# Single-residue changes in an 80-residue minibinder against a Coriobacteriia very short patch repair endonuclease

The most distinctive feature of this target site is a phenylalanine on a C-terminal helix of the enzyme, exposed among greasy neighbours and ringed by acidic residues. The target is the very short patch repair endonuclease from Coriobacteriia, or possibly one domain of it. Enzymes of this family nick DNA beside T:G mismatches.

Target sequence: MEVQAKNKSMQGNKRRDTKPELILRKMLRDAGYPGYRLQWKVPGRPDIAYPGRKIAVFINGCFWHRCPKCNLPIPKSNQEFWKAKFRRNVERDRKNTNELEALGWKVFVIWECELRQPEASGSIEYLFLKLGEEKDENP

Starting binder sequence: DDDDGLNVEGMSPEDRALAIRWLKIVLKAANAYLRRLRAKLKRAEAAGSSRRYIRRIKRKIRKAKRLIKRITRKLRRLQQ

Modelled complex:
């Protein structure tokens, strides 16, 4: 039993490592929105893009992008380095959003913590609702 | 049969619970979308909109209903 659990865990971790973005991508497909692109060449290179609809979705790690709900502590050692790095990340996020919006894109941010508790806020429900509306765009 | 990549038999209890929570959110959004489509249809009919436009709305309503049915079935399988 323990040997089987170890073997399954090792192999399962590689195949069963449920990265938050994989969860979101599967749910997008299940909801009828399978046409997303990854690594699309627009400001910020969003985790998920629908170029024809100009919809960009960023999945932000709570530590690196400073999720206001998680309020994760700054590492105690080398605090000036971390503070500067976080400031640059937040400023880059804002710049990318502004540039995308100037290009006519709608920008959605989903925090990593929200992928594990999708009902904790309305962000994910709102994304799926807006995807339905944008799919129905009339020329 | 194949439930579009949801393998209930190989799913950990934690992954199963998470999938259920996600599908409930997707279902809630799909129902809200269906309600908006039905309201849009009523307005289009009252305004005398073109037959083509009304048919397009009706087609989207049918697609939304099929999606809701599919998600409901997946939830039922996961909650057994």
């Amino acid at each position: 039993m323990e040997v089987q659990a170890k073997n399954k865990s090792m192999q399962g971790n590689k195949r069963r490592d449920t990265k938050p973005e994989l969860i979101l991508r599967k749910m997008l497909r299940d909801a009828g929105y399978p046409g997303y692109r990854l690594q699309w060449k627009v400001p910020g290179r969003p985790d998920i893009a629908y170029p024809g609809r100009k919809i960009a979705v960023f999945i932000n790690g709570c530590f690196w992008h400073r999720c206001p709900k998680c309020n994760l502590p700054i590492p105690k050692s080398n605090q000036e380095f971390w503070k500067a790095k976080f400031r640059r990340n937040v400023e880059r996020d804002r710049k990318n959003t502004n540039e995308l919006e100037a290009l006519g894109w709608k920008v959605f941010v989903i925090w990593e913590c929200e992928l594990r508790q999708p009902e904790a806020s309305g962000s994910i429900e709102y994304l799926f609702l807006k995807l339905g509306e944008e799919k129905d765009e009339n020329p | 049969d194949d439930d579009d990549g949801l393998n209930v038999e190989g799913m950990s209890p934690e992954d199963r619970a998470l999938a259920i929570r996600w599908l409930k959110i997707v279902l809630k959004a799909a129902n809200a979308y269906l309600r908006r489509l039905r309201a849009k249809l009523k307005r289009a009919e009252a305004a005398g909109s073109s037959r083509r436009y009304i048919r397009r709305i009706k087609r989207k309503i049918r697609k939304a209903k099929r999606l809701i049915k599919r998600i409901t079935r997946k939830l039922r399988r996961l909650q057994q």

That phenylalanine is target F128. Around it lie target I23, L24, M27, L115, P118 and I124, and in the starting design binder W22 touched all of them. Binder W22 sits on helix 1, which also supplied L18, L23, I25, V26 and A29 to the nonpolar contact. Charged residues worked at the edges: binder R21 paired with target E119, K28 with E125, R36 with E133, K60 with D136 and K74 with D30. The last two belong to helix 2, as does binder L67, which rested on target A31.

Every verdict on binding below comes from a computed prediction of the interface, and the structures are computed too; nothing was measured. Each variant was compared with the best design so far, beginning with the starting design.

## K74F

Binder K74, on helix 2, formed a salt bridge with target D30, although target K26, of like charge, lay close by. The change put a neutral aromatic ring there. The variant was a much poorer predicted binder, and the starting design was kept. The model gave no reliable placement on the target, so new contacts cannot be read. Phenylalanine cannot pair with an aspartate, which probably contributed.

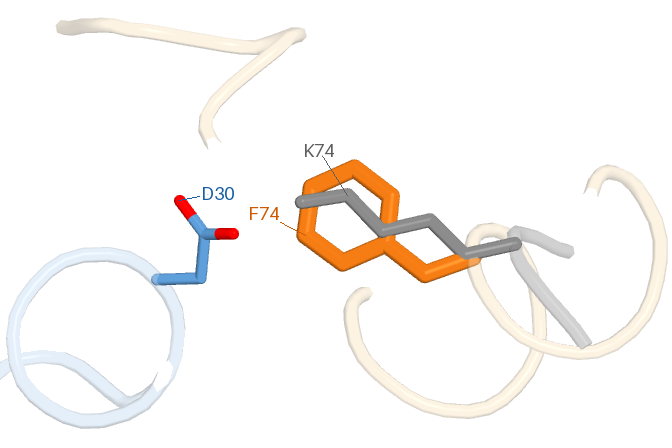
Close-up of K74F near target D30, with the old side chain in gray, the new one in orange and the target residue in blue. Dashes in these pictures mark polar contacts in a single prediction; only those that persist from model to model count as bonds in the text.

## A29G

Binder A29 lies in helix 1, where its methyl group touched target F128. Glycine removes that methyl. Predicted binding was much reduced, and A29 stayed. No dependable pose emerged. The likely reason is the loss of the small nonpolar contact, perhaps together with glycine's tendency to loosen a helix.

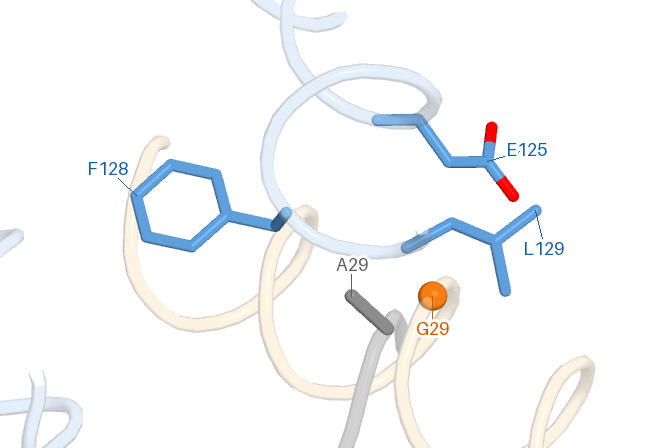
Close-up of A29G with target E125, F128 and L129.

## L67Y

Binder L67, on helix 2, covered target A31, a small residue on a target helix. Tyrosine is larger and carries a polar hydroxyl. This variant was a far poorer predicted binder than the starting design, which remained the best so far. Its placement was too uncertain to list contacts. Tyrosine's extra bulk may not have fitted against the alanine.

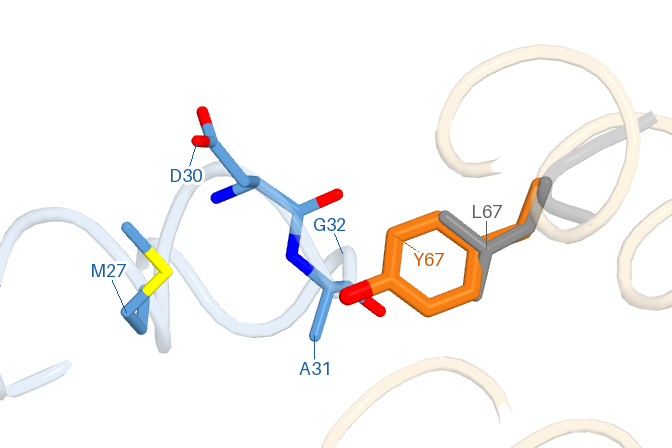
Close-up of L67Y, laid onto the earlier design's pose, with target M27, D30, A31 and G32.

## K60L

Near the start of helix 2, binder K60 held a salt bridge with target D136. Leucine is of similar size to part of the lysine chain but has no charge. Predicted binding was reduced, though not as sharply as in the variants above, and lysine was retained. The model again settled on no trustworthy pose. A nonpolar side chain offers nothing to pair with D136, a plausible cause.

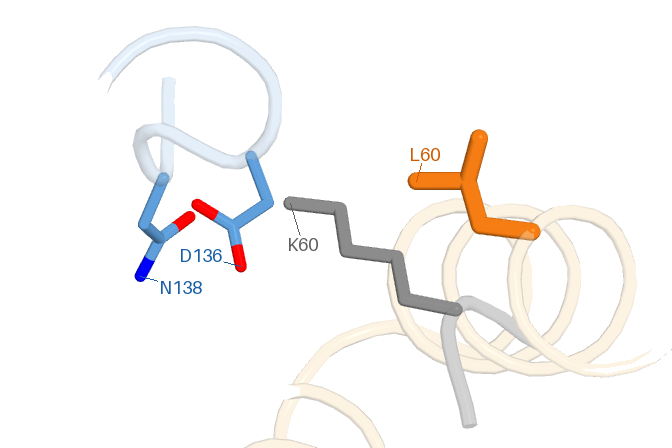
Close-up of K60L with target D136 and N138.

## K74R

This variant returned to the position facing target D30, still occupied by lysine in the best design so far. Arginine keeps the positive charge but has a larger, differently shaped end group. It was a poorer predicted binder, and K74 was retained. No convincing placement was available to show whether the pairing with D30 survived. Charge alone therefore does not explain the preference for lysine; size or shape may matter.

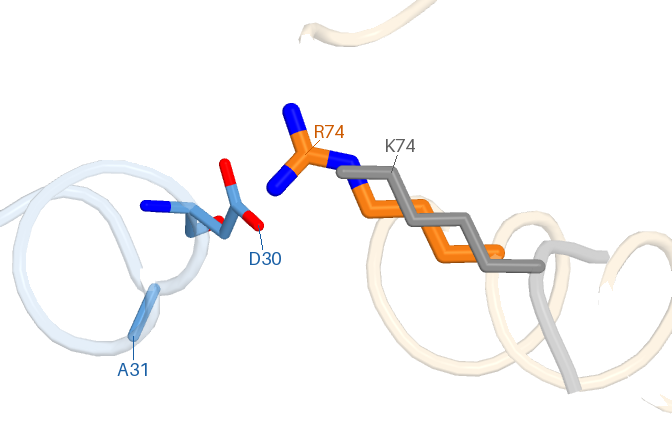
Close-up of K74R with target D30 and A31.

## L23T

Binder L23, on helix 1, made a nonpolar contact with target M27. Threonine is shorter and partly polar. The result was a poorer predicted binder, so leucine remained. T23 had no steady contact with the target, and the binder shifted in the model. Elsewhere, binder I25 lost target I124 and binder Y33 lost target G132. The smaller, more polar side chain probably could not replace leucine's contact with the methionine.

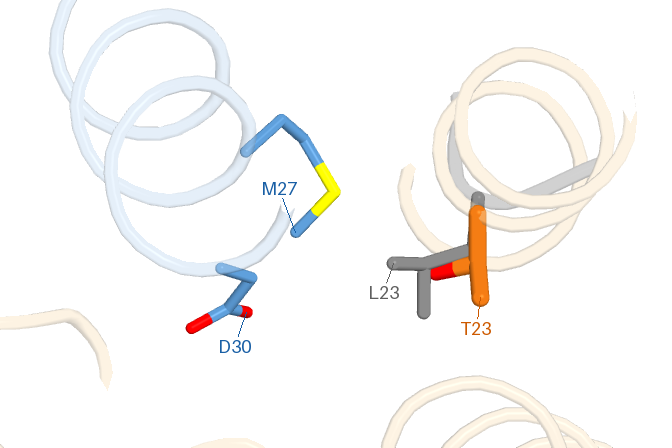
Close-up of L23T with target M27 and D30.

## R21N

Binder R21, on helix 1, paired with target E119 in the loop beside P118. Asparagine is shorter and neutral. Predicted binding fell by a large margin, and arginine was kept. The pose could not be trusted, leaving any new contacts unknown. Loss of the positive charge opposite a glutamate is the simplest inference.

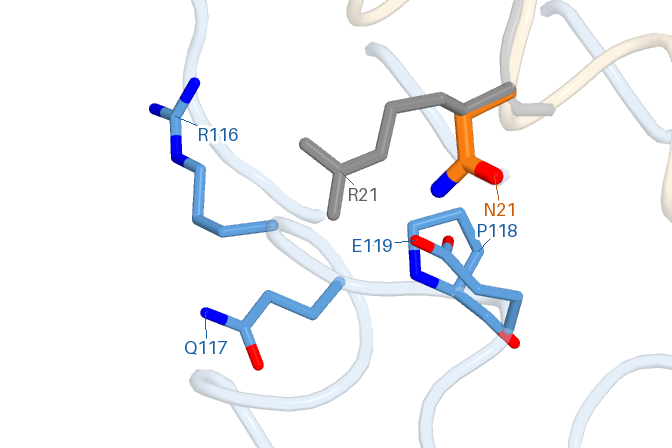
Close-up of R21N, laid onto the earlier design's pose, with target R116, Q117, P118 and E119.

## A29I

Binder A29, which still touched target F128, was here exchanged for a much larger nonpolar residue. The variant was a poorer predicted binder than the best design so far, and alanine held its place. As with glycine, no confident arrangement was found. Isoleucine is at least as greasy as alanine, so its bulk is the likelier problem: the space facing F128 appears to suit a small side chain.

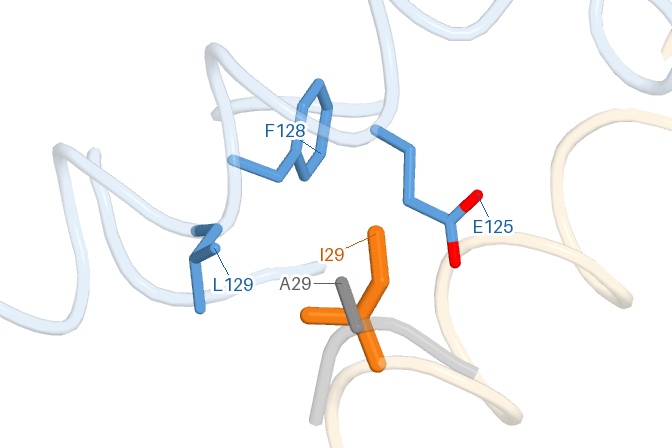
Close-up of A29I with target E125, F128 and L129.

## L18Q

Binder L18, near the beginning of helix 1, sat against target I23 and the side of target R116. Glutamine is close to leucine in size but polar. This was a much poorer predicted binder; L18 was retained. The model offered no dependable pose. A polar amide is probably a weak partner for a surface that includes an isoleucine.

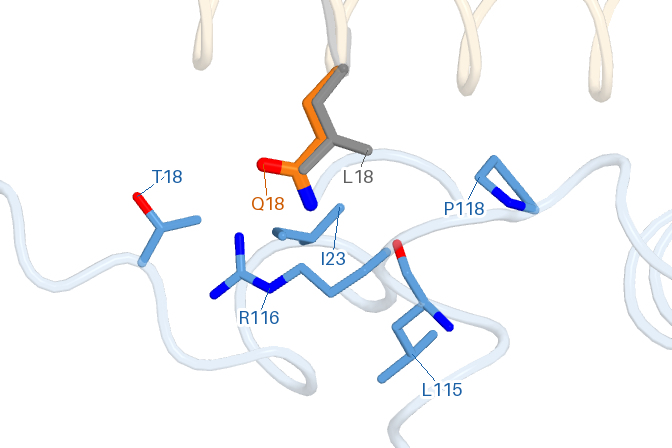
Close-up of L18Q, laid onto the earlier design's pose, with target T18, I23, L115, R116 and P118.

## K60M

The lysine that paired with target D136 was tested again, this time against methionine, a long, flexible and uncharged residue. Predicted binding was reduced, and K60 was kept. Its placement on the target remained unresolved. Methionine, like leucine, cannot form a salt bridge with the aspartate, and that shared lack may explain both results.

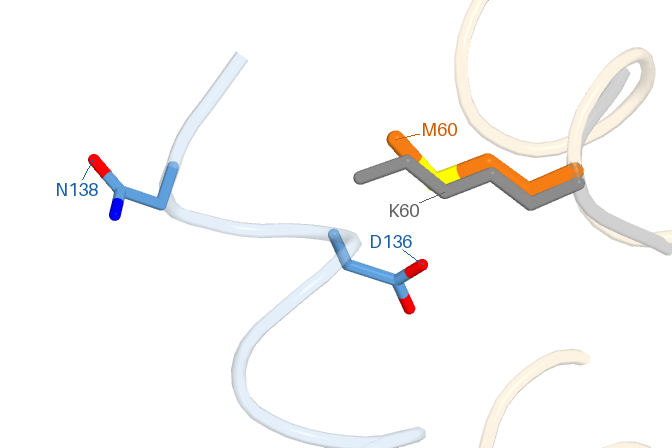
Close-up of K60M with target D136 and N138.

## D15I

Binder D15, early in helix 1, made only marginal contact with target T18. The change replaced its negative charge with a branched, nonpolar chain. The variant was a far poorer predicted binder, and D15 stayed. Without a reliable pose, and with so slight an original contact, the size of the drop is not explained by the contacts.

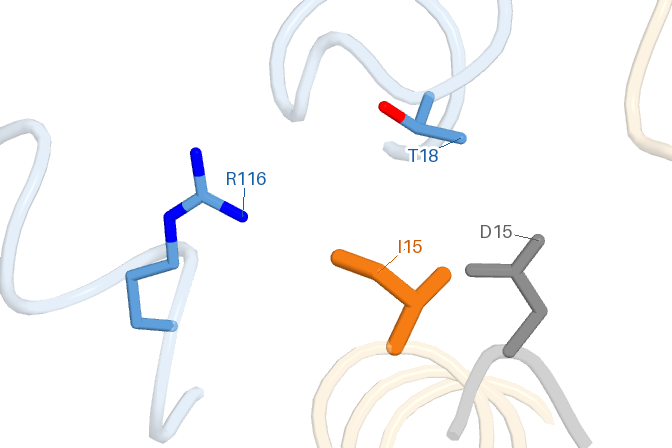
Close-up of D15I with target T18 and R116.

## Y33R

Binder Y33, on helix 1, touched target G132 and D136 and also hydrogen-bonded to D136. Arginine exchanges the aromatic ring for a long, positively charged chain. This variant was a better predicted binder than the starting design and became the best design so far, so R33 was carried forward. R33 kept contact with target G132 but not D136. Binder I25 also lost contact with target I124 and E125, and K28 lost its packing against E125. The contacts alone do not account for the gain; a positive charge may simply suit this acidic neighbourhood.

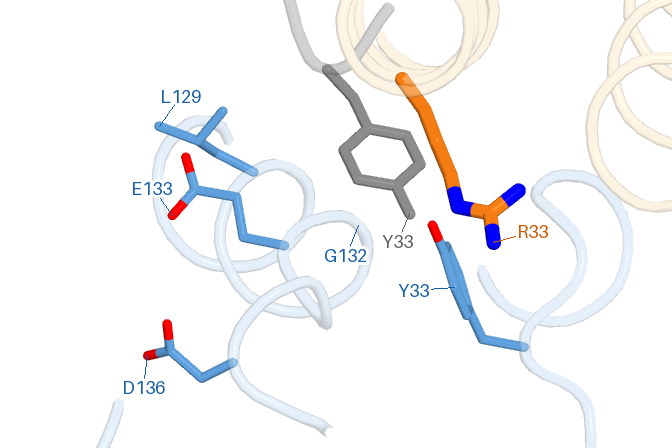
Close-up of Y33R with target Y33, L129, G132, E133 and D136.

## I25F

In the design carrying R33, binder I25 on helix 1 touched target P118 and E119. Phenylalanine is larger and aromatic. Predicted binding was improved, and F25 joined R33 in the best design so far. F25 reached target P118, I124, E125 and F128, giving up E119. Binder L67 gained target G32, and K74 gained packing against D30. In exchange, binder D15 lost a salt bridge with target K19, and V26 lost F128. The broader nonpolar contact made by the ring is the likely reason.

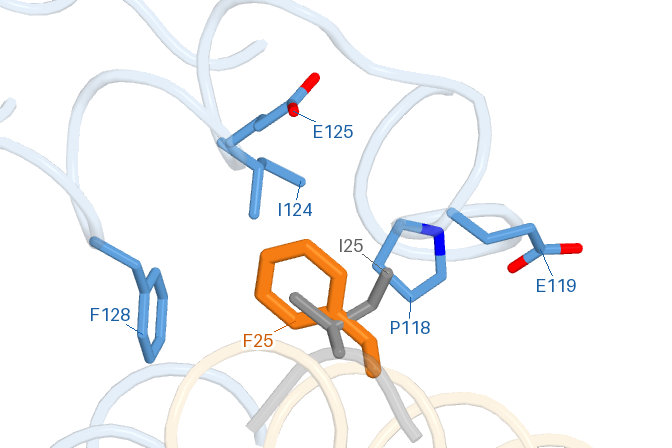
Close-up of I25F with target P118, E119, I124, E125 and F128.

## I71L

Binder I71, on helix 2, only grazed target D30. Leucine has the same number of atoms but branches one carbon further out. The variant was a better predicted binder, and L71 was carried forward with R33 and F25. L71 now lay firmly against D30, and V26 regained F128. R33 moved from target G132 and E134 to D136, close to the like-charged K135. The altered shape may let leucine reach D30 better, though the other shifts make the cause uncertain.

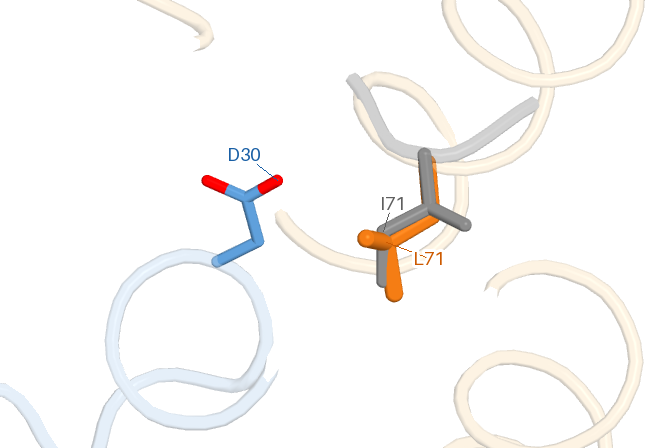
Close-up of I71L with target D30.

## D4E

Binder D4, in the loop before helix 1, was at most brushing target D30. Glutamate keeps the negative charge on a chain one carbon longer. Predicted binding was unchanged, and D4 was retained. E4 made a similarly faint contact, now with target R29. Binder D15 regained its salt bridge with target K19, and K40 formed one with E137, yet neither brought a predicted gain. With the charge preserved and little contact either way, a neutral result is unsurprising.

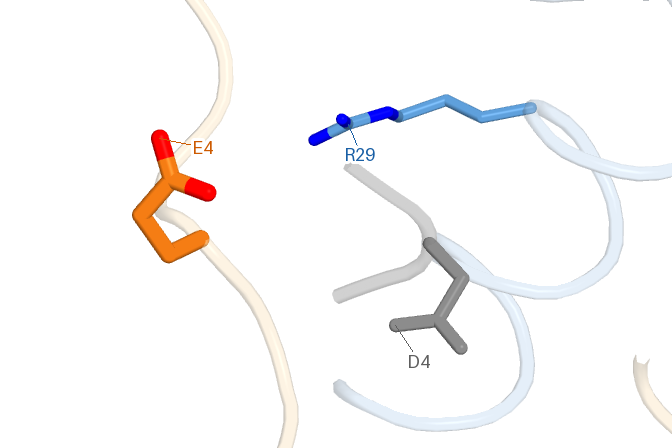
Close-up of D4E, with the old binder laid onto the new pose, and target R29.

## L67A

Binder L67 still rested on target A31. Alanine keeps the nonpolar character but removes most of the side chain. This was a poorer predicted binder than the best design so far, and leucine stayed. A67 made only faint contact with target D30 and A31. R33 swung back from D136 to G132 and E134. The lost nonpolar surface probably mattered most.

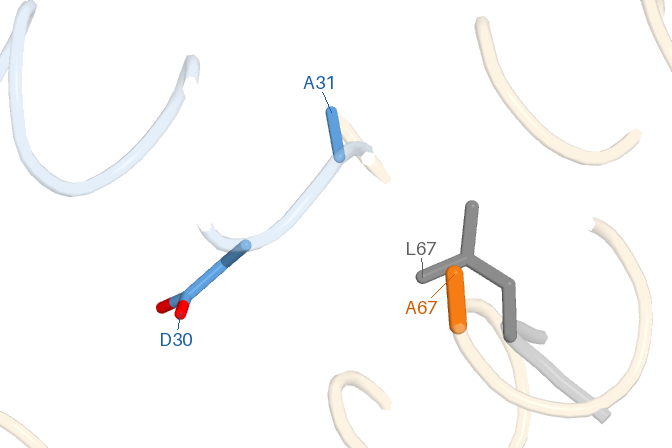
Close-up of L67A with target D30 and A31.

## R33N

Binder R33 now formed a salt bridge with target D136, despite the nearby K135. Asparagine is shorter and uncharged. Predicted binding was much reduced, and R33 was retained. N33 scarcely met target G132. Binder R36 did pick up D136 and the backbone of G132, but L23 lost M27 and K40 lost its hydrogen bond to the backbone of D136. Loss of arginine's charge and reach is the likely cause.

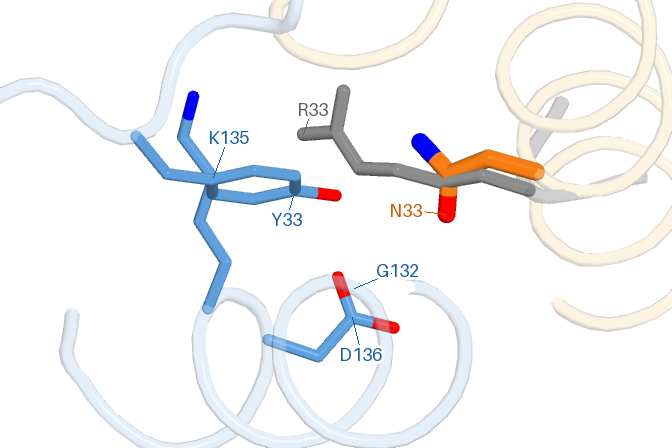
Close-up of R33N with target Y33, G132, K135 and D136.

## The final design

The best design overall combined Y33R/I25F/I71L. It was a far better predicted binder than the starting design, with a confidently modelled interface.

Final binder sequence: DDDDGLNVEGMSPEDRALAIRWLKFVLKAANARLRRLRAKLKRAEAAGSSRRYIRRIKRKIRKAKRLIKRLTRKLRRLQQ

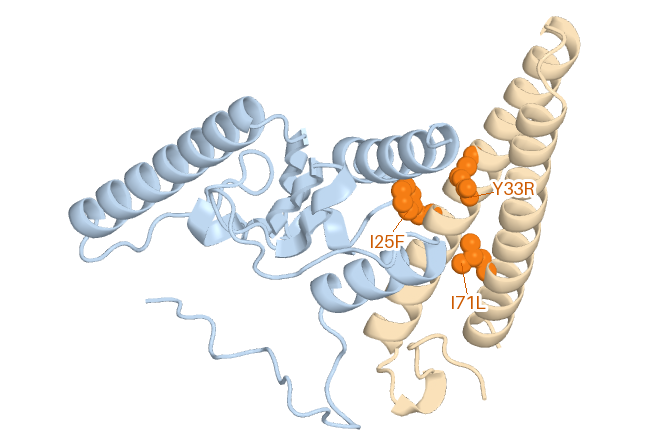
The whole final complex, with the target in pale blue, the binder in pale orange and the side chains that differ from the start as orange spheres.

## What this target wants from a binder

The predictions favor a nonpolar helix face over target I23, M27, P118, I124 and F128. Binder W22 spans much of this patch, but it was never varied, so its importance is inferred from contacts alone. At position 25, phenylalanine was preferred to isoleucine. Positions 18 and 23 favored leucine over the polar residues tried, while position 29, facing F128, favored alanine over both glycine and isoleucine.

On helix 2, leucine at position 67 suited target A31 better than either a larger tyrosine or a smaller alanine. Leucine was also preferred to isoleucine at position 71, beside D30, for less certain reasons.

Around this core, the predictions favor positive charge opposite the target's acids: arginine at 21 for E119, lysine at 60 for D136 and lysine at 74 for D30. Position 74 was particular, since even arginine was predicted to be poorer. At position 33, arginine was preferred to tyrosine and asparagine, although its partners among G132, E134 and D136 varied between models.

The changes to avoid, by these predictions, are neutral residues at 21, 60 and 74, polar ones at 18 and 23, and any departure from alanine's size at 29. Isoleucine at 15 is also disfavored, for reasons the contacts do not reveal. Position 4 appears tolerant, at least of a swap between acidic residues.